User: The target is a putative ester cyclase from Mycobacteriales.

Target sequence: MNDNVEARLVQRAVAALNGGDIDAYLEAFALDCLRWVSGLDVPFTVPDIRENLSQLFAAFDRLQLHEDLLFGGDGHVCARWTLSGIHTGEYGGIAPTHREIAVETCEVYTFTGGKVTECHVYGETMSLFNQLSGSTHD

Starting nanobody, numbered sequentially along the chain: QLQLVESGGGLVQAGGSLRLSCTASGSFDNMGWFRQGPGKEREFVAVIEKIPGITYYVDSVKGRFTISRDNAKNTLYLQMNSLKSEDTAVYYCAAFVFELLAKVYWGKGTRVTVSS

Computed backbone of the complex, before any changes:
């Protein structure tokens, strides 16, 4: 199987993130990278991403981003992730619940010059909230 | 800049009603109400999705509070009925996305005081 260099870059970045190294993760991103998330019409900047990741690691024990599917082509990487952890700190205005989470997302990374310049995130925008608040859809 | 402005707070006797409003300067998919009572942590009260309009409530307010929104006016409402002294709090309008990288926009809050 031919390896895709951008797919390997995303995999290495996420491996660094799973080791708690936010700076190493962000090395894959251009300084002017924009992250687009459903439900907001204003993108996240690299400083926003850094701050939010720091808050996420402070609020969740055993935080891990699991690769469910990942492939690359034509300057893009598409990945499905499952984020797992235990809610032990305040996050998004919600006090610690000690619940285990499993949040699924699909992310598309766009590369220019060997760096991610855009990231588009797709998924159910209420998934984490529902898991933390005790609301269910069953 | 994105702004959330709450109104409708005040002093009310137990058993009474209030309606809170929140006007947003932009469109958000998920909006809600949180509250912080004296000496307590901020807690979730009610959340509503833009489409299909699914609502979520903390157990302590179910059957008493109703969240709704007017998407054309970017306005969120909380109808609070059968108020109890434990509902006394500063109520915050929030707009948010909860996913890998959460972003929450908060209003300044509106005070609700329920006298027994």
């Amino acid at each position: 199987m031919n390896d895709n260099v951008e797919a390997r870059l995303v995999q290495r970045a996420v491996a660094a993130l799973n080791g708690g190294d936010i700076d190493a993760y962000l090395e894959a991103f251009a300084l002017d990278c924009l992250r687009w998330v459903s439900g907001l019409d204003v993108p996240f900047t690299v400083p926003d991403i850094r701050e939010n990741l720091s808050q996420l690691f402070a609020a969740f024990d055993r935080l891990q981003l699991h690769e469910d599917l990942l492939f690359g082509g034509d300057g893009h990487v598409c990945a499905r992730w499952t984020l797992s952890g235990i809610h032990t700190g305040e996050y998004g205005g919600i006090a610690p619940t000690h619940r285990e989470i499993a949040v699924e997302t699909c992310e598309v990374y766009t590369f220019t010059g060997g760096k991610v310049t855009e990231c588009h995130v797709y998924g159910e925008t209420m998934s984490l909230f529902n898991q933390l608040s005790g609301s269910t859809h069953d | 800049q994105l702004q959330l402005v709450e109104s409708g707070g005040g002093l009310v006797q137990a058993g009474g009603s209030l309606r809170l409003s929140c006007t947003a300067s932009g469109s958000f998919d998920n909006m809600g109400w949180f509250r912080q009572g004296p000496g307590k942590e901020r807690e979730f009260v009610a959340v509503i999705e833009k489409i299909p309009g699914i609502t979520y409530y903390v157990d302590s307010v179910k059957g008493r509070f109703t969240i709704s929104r007017d998407n054309a006016k970017n306005t969120l409402y909380l109808q609070m009925n059968s108020l109890k002294s434990e509902d006394t709090a500063v109520y915050y309008c929030a707009a948010f996305v909860f996913e890998l990288l959460a972003k929450v926009y908060w209003g300044k809050g509106t005070r609700v005081t329920v006298s027994s």

Every binding verdict here comes from evaluating a predicted structure, so neither structures nor outcomes are measured.

What does K103L do to the nanobody?

Advisor: Predicted binding is about the same. Binder Lys103 rests against target Phe44, whereas leucine finds no lasting partner, and binder Leu101 loses target Phe44 and Asn52. The starting design remains the incumbent.

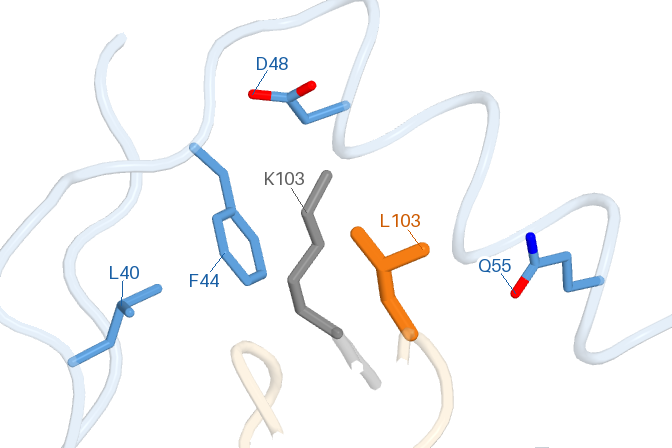
K103L near target Leu40, Phe44, Asp48 and Gln55, with the old side chain gray, the new one orange and target residues blue. Each close-up shows one of several predicted models, with close polar atoms joined by dashes; only those that persist from model to model count as bonds in the text.

User: What about V97T?

Advisor: It makes little difference to predicted binding and is not kept. Threonine, similar in shape to valine, still touches target Val37 and Leu40 and adds a hydrogen bond to the Ser38 backbone. Meanwhile, binder Phe96 loses target Met126, and binder Leu101 loses target Phe44.

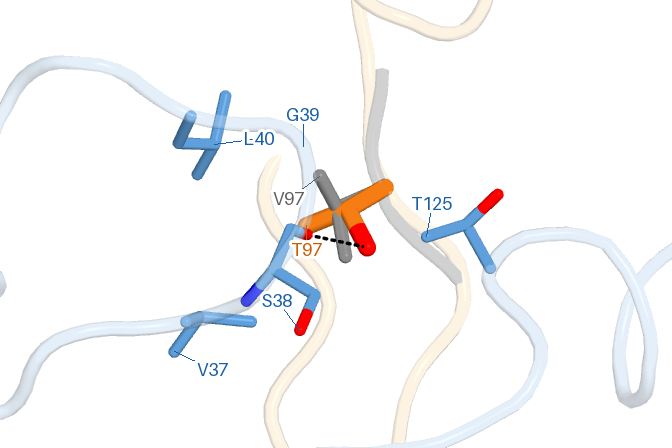
V97T beside target Val37, Ser38 and Leu40.

User: How does L100I+L101W fare?

Advisor: This mutant is a better predicted binder and becomes the incumbent. Binder position 100 keeps target Leu83, trades Leu56 and Leu65 for Val103 and Thr105, and gains a backbone hydrogen bond to Tyr91. Binder Trp101 retains target Arg35, Ile49 and Asn52, loses Phe44, adds Val37, Leu53 and Val121, and hydrogen-bonds to Glu107. Binder Phe98 also gains target Tyr91 and Leu132.

The indole plausibly fills a largely hydrophobic pocket while offering its NH to the glutamate, but neither mutation can be credited alone.

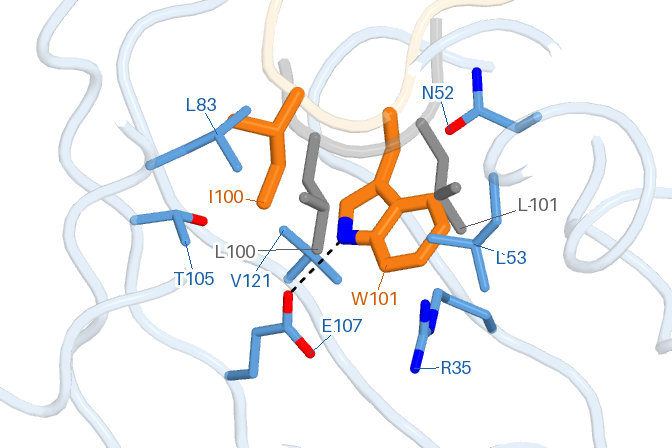
L100I+L101W among target Arg35, Asn52, Leu53, Leu83, Thr105, Glu107 and Val121.

User: And N30Q+W101K?

Advisor: The pair is predicted to bind far worse and is discarded. In the incumbent, binder Asn30 hydrogen-bonds to target Thr125 and touches Met126, while binder Trp101 fills its pocket. The mutant cannot be placed reliably, so its contacts are unknown. Putting a charge where the large ring sits may be costly, though the glutamine could share the blame.

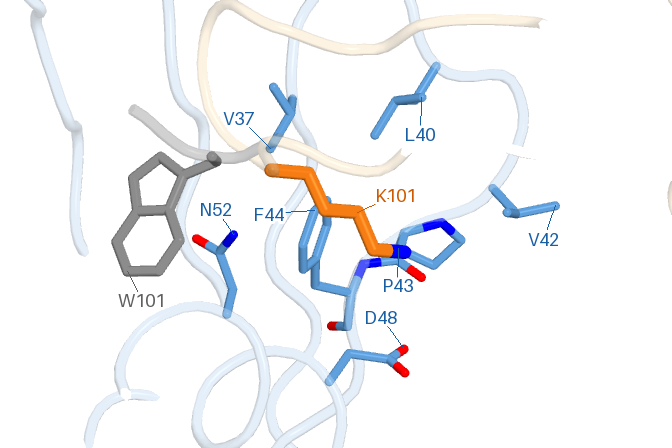
W101K laid onto the incumbent's pose, near target Val37, Phe44, Asp48 and Asn52.

User: What happens with A102P?

Advisor: It is predicted to destabilize the complex, so alanine stays. Proline preserves the backbone hydrogen bond to target Asn52 and the contact with Tyr91. However, binder Phe98 loses target Tyr91, binder Ile100 loses its hydrogen bond to that tyrosine, and binder Trp101 loses target Val37. Proline's rigid backbone may shift its neighbours.

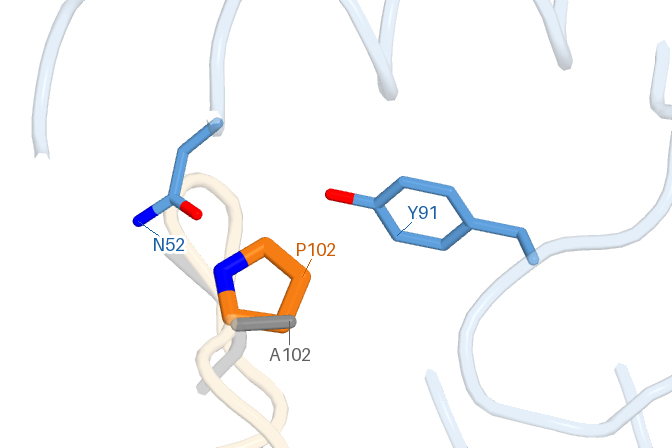
A102P beside target Asn52 and Tyr91.

User: Does Y105F change anything?

Advisor: Predicted binding holds level, and the incumbent stands. Binder Tyr105 only grazes target Leu40 and Val42, while phenylalanine settles against Leu40. Hydrogen bonds appear from binder Tyr56 to target His137 and from binder Glu99 to target Thr105, without evident benefit.

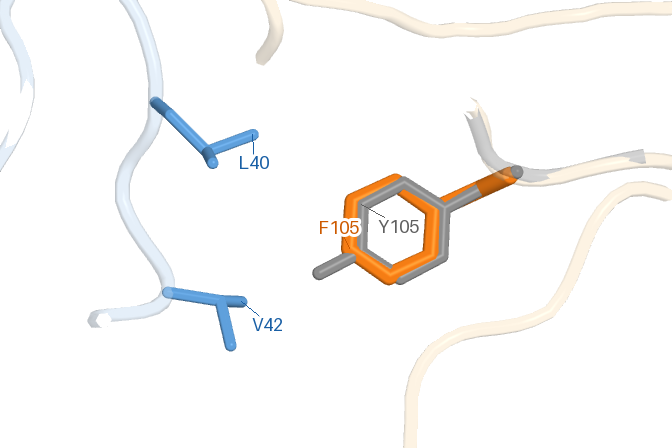
Y105F near target Leu40 and Val42.

User: How about V97W?

Advisor: This is an equivalent predicted binder, so valine stays. Binder Val97 touches target Gly39, Leu40 and Thr125; tryptophan touches Val37 and Leu40, and binder Lys103 loses target Leu40. There seems to be room for a large ring in this design, but no reward.

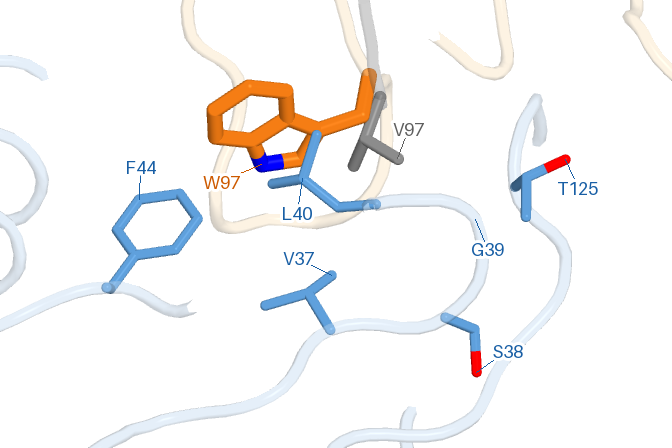
V97W near target Val37, Gly39, Leu40 and Thr125.

User: What does F98K do?

Advisor: The mutant is predicted to bind worse and is dropped. Binder Phe98 nestles among target Tyr91, Gly92, Ile94, Leu128, Phe129 and Leu132, with main-chain hydrogen bonds to Thr125 and Leu128. With lysine, no trustworthy arrangement emerges. Such a greasy patch probably offers little to compensate for burying a charge.

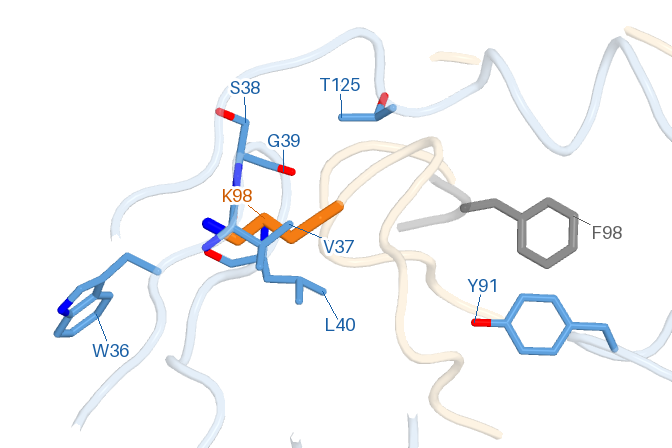
F98K laid onto the incumbent's pose, near target Trp36, Val37, Tyr91 and Thr125.

User: And Y56V?

Advisor: It is predicted to bind about as well, and tyrosine is retained. Binder Tyr56 spans target Met126, Phe129, Asn130 and His137, while valine reaches only Phe129. The ring's extra reach appears dispensable.

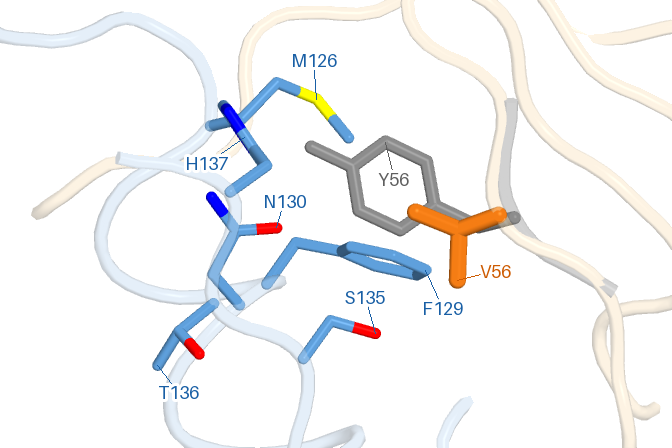
Y56V near target Met126, Phe129, Asn130 and His137.

User: What comes of D29Y?

Advisor: The predicted stability of the complex hardly moves, so the incumbent stays. Aspartate and tyrosine both touch just target Gly39, suggesting that neither charge nor size matters much here.

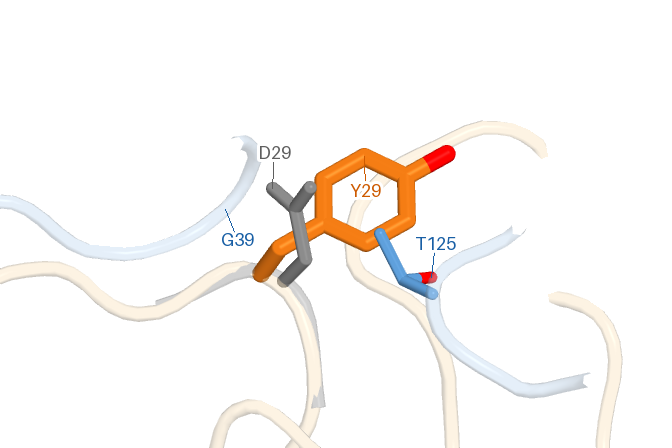
D29Y near target Gly39 and Thr125.

User: How does F28Y compare?

Advisor: It is neither a better nor a poorer predicted binder, and is not adopted. Binder Phe28 leans on target Leu40, whereas tyrosine merely brushes Asp41. That hydrophobic contact seems to contribute little.

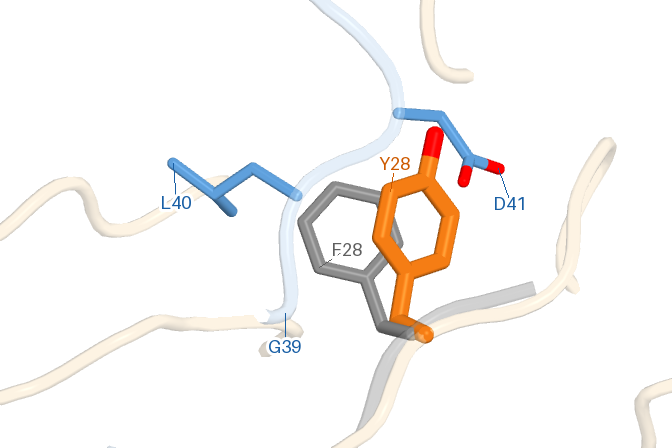
F28Y beside target Gly39, Leu40 and Asp41.

User: What about F96L?

Advisor: Predicted binding is similar, leaving the incumbent in place. Leucine meets target Met126 as phenylalanine does, although binder Phe98 loses target Leu132. A smaller hydrophobic side chain apparently suffices against the methionine.

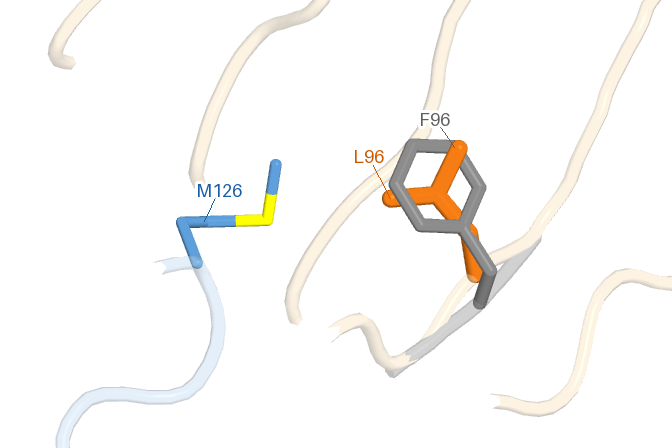
F96L beside target Met126.

User: What is the effect of N30F?

Advisor: It gives a poorer predicted binder, so asparagine stays. Phenylalanine lies against target Thr125 and Met126 but cannot reproduce asparagine's hydrogen bond to Thr125. Binder Val97, Phe98 and Trp101 also lose target Gly39, Tyr91 and Asn52, respectively. The missing bond, the added bulk or both may unsettle the binding loop.

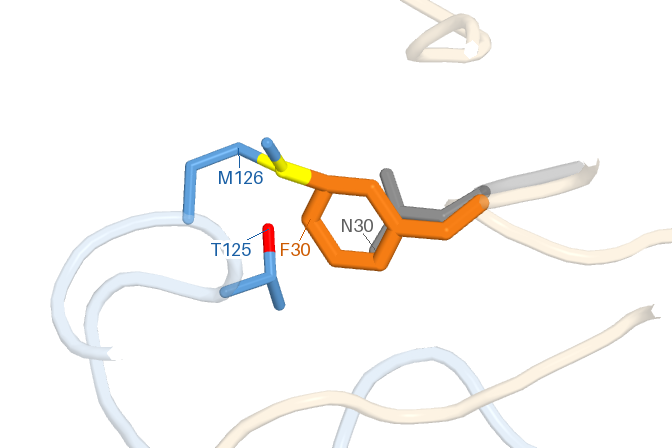
N30F beside target Thr125 and Met126.

User: And E99S?

Advisor: This mutation is predicted to stabilize the complex, and it joins L100I+L101W in the incumbent. Binder Glu99 touches target Val37, while serine instead makes a backbone-to-backbone hydrogen bond with Thr125. Binder Tyr56 gains a hydrogen bond to target His137 but loses Met126, and binder Asp29 loses target Gly39. A small, uncharged side chain may let the two main chains approach more closely.

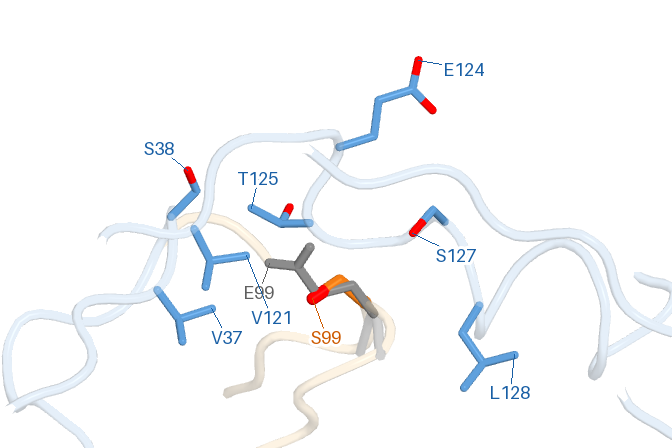
E99S near target Val37, Glu124, Thr125 and Ser127.

User: How does V97Y do on that background?

Advisor: It is predicted to bind worse and is set aside. Tyrosine keeps target Leu40 and Thr125 and exchanges Gly39 for Val37 and Ser38. Binder Ser99 gains hydrogen bonds to target Glu124 and Ser127, but now touches Thr125 without the main-chain bond. Binder Ile100 loses its backbone bond to target Tyr91.

Size alone is an unlikely explanation, since tryptophan is tolerated alongside binder Glu99. Perhaps tyrosine disturbs the particular loop arrangement that serine allows.

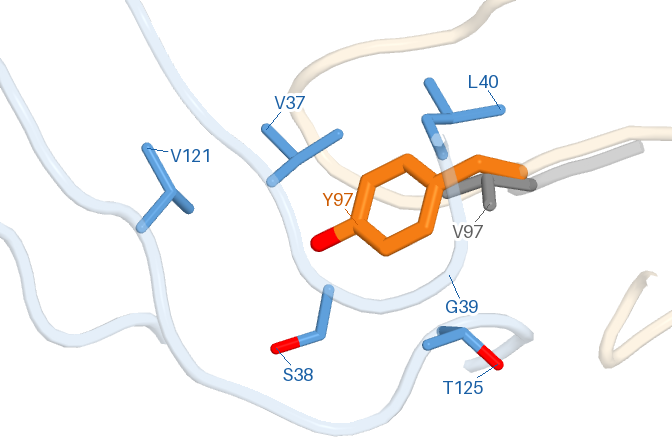
V97Y near target Val37, Ser38, Leu40 and Thr125.

User: What happens with A102L?

Advisor: The mutant is predicted to bind better and takes over as incumbent. Binder Ala102 touches only target Tyr91 in this background; leucine keeps that contact and adds a backbone hydrogen bond to Asn52. The binder's Phe44 forms a main-chain bond with target Gly93, and binder Trp101 reaches the target's own Phe44. Hydrogen bonds from binder Tyr56 to target His137 and binder Ile100 to target Tyr91 disappear. Leucine may cover the tyrosine more fully and seat the loop more snugly.

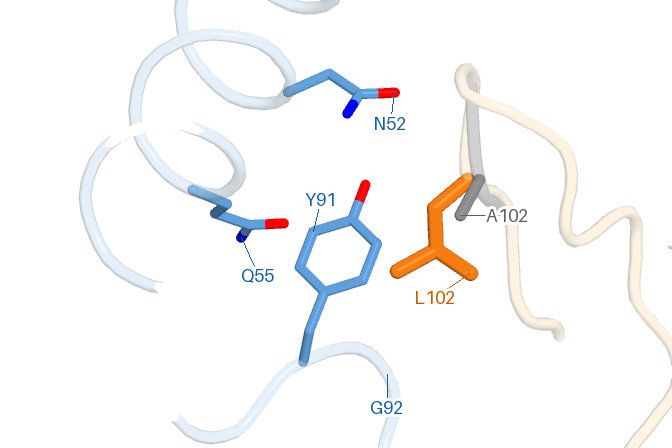
A102L near target Asn52, Gln55, Tyr91 and Gly92.

User: What about V47H+S99I?

Advisor: Together they are predicted to destabilize the complex greatly, and neither is kept. Binder position 47 switches from target Phe129 to Met126. Binder Ile99 presses against target Gly123, Glu124 and Thr125 without serine's main-chain bond, and binder Phe34 loses target Gly93. New interactions of binder Val97, Ile100 and Lys103 with target Val37, Tyr91 and Phe44, respectively, do not compensate. Branched isoleucine may crowd the target backbone, or polar histidine may suit a hydrophobic surface poorly; the two effects cannot be separated.

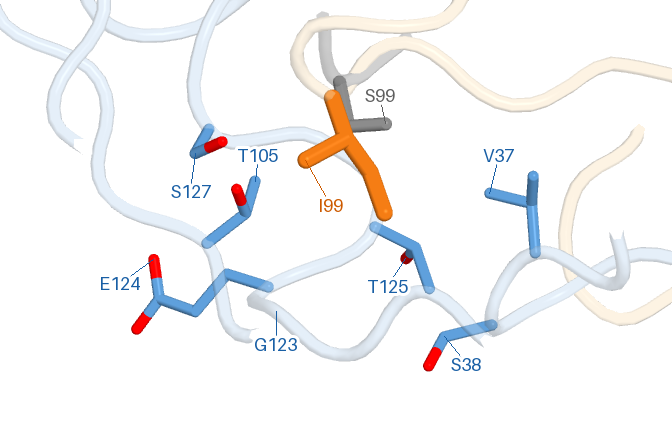
S99I near target Gly123, Glu124 and Thr125.

User: How does L102P fare?

Advisor: It is a poorer predicted binder, so leucine stays. Proline again keeps the bond to target Asn52 and the contact with Tyr91, but binder Phe44 loses its main-chain bond with target Gly93, and binder Phe98 loses target Leu132. As with A102P, the losses lie elsewhere, consistent with proline constraining the loop's shape.

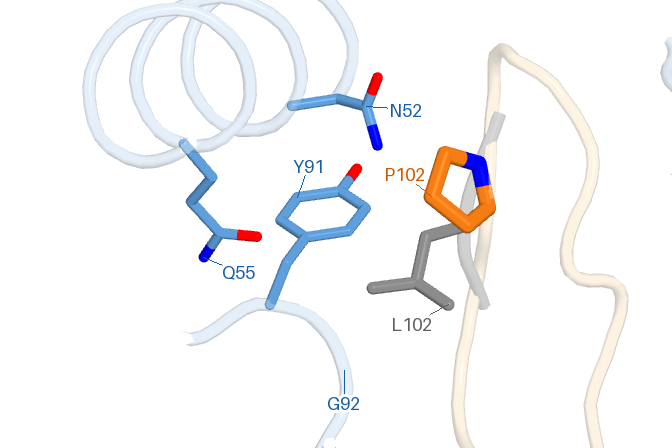
L102P near target Asn52, Gln55, Tyr91 and Gly92.

User: Which design is best overall, and what does this target want from a binder?

Advisor: The incumbent carrying E99S+L100I+L101W+A102L is a far better predicted binder than the start, with a confidently modelled interface.

Its sequence: QLQLVESGGGLVQAGGSLRLSCTASGSFDNMGWFRQGPGKEREFVAVIEKIPGITYYVDSVKGRFTISRDNAKNTLYLQMNSLKSEDTAVYYCAAFVFSIWLKVYWGKGTRVTVSS

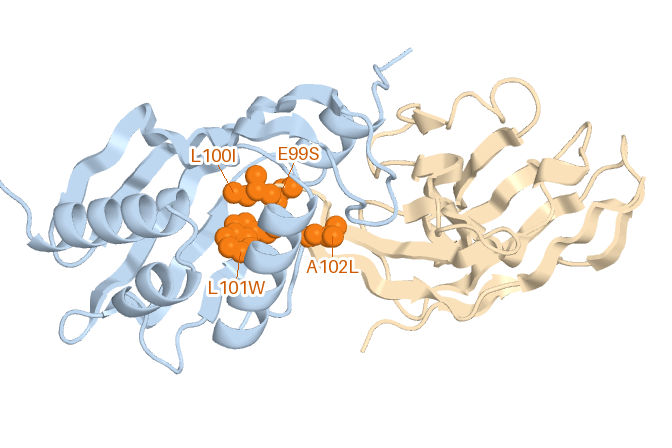
The whole final complex, with the target pale blue, the binder pale orange and the side chains of E99S+L100I+L101W+A102L as orange spheres.

The predictions favor an interface carried by binder positions 98 to 102. Position 98 suits phenylalanine, set among target Tyr91, Ile94, Leu128 and Phe129. Position 99 prefers small, neutral serine, with its backbone bonded to target Thr125. Isoleucine at 100 and tryptophan at 101 are favored as a pair, the first against target Leu83, Val103 and Thr105, the second in a mostly hydrophobic pocket with a hydrogen bond to target Glu107. Position 102 does best with leucine against target Tyr91. Outside this loop, binder Asn30 supplies a compact polar partner for target Thr125.

The predictions disfavor lysine at binder position 98, proline at 102, phenylalanine at 30 and, alongside Ser99, tyrosine at 97. They strongly disfavor the combinations N30Q+W101K and V47H+S99I. The substitutions at binder positions 28, 29, 56, 96, 103 and 105 leave predicted binding about level, so those sites appear to offer more freedom.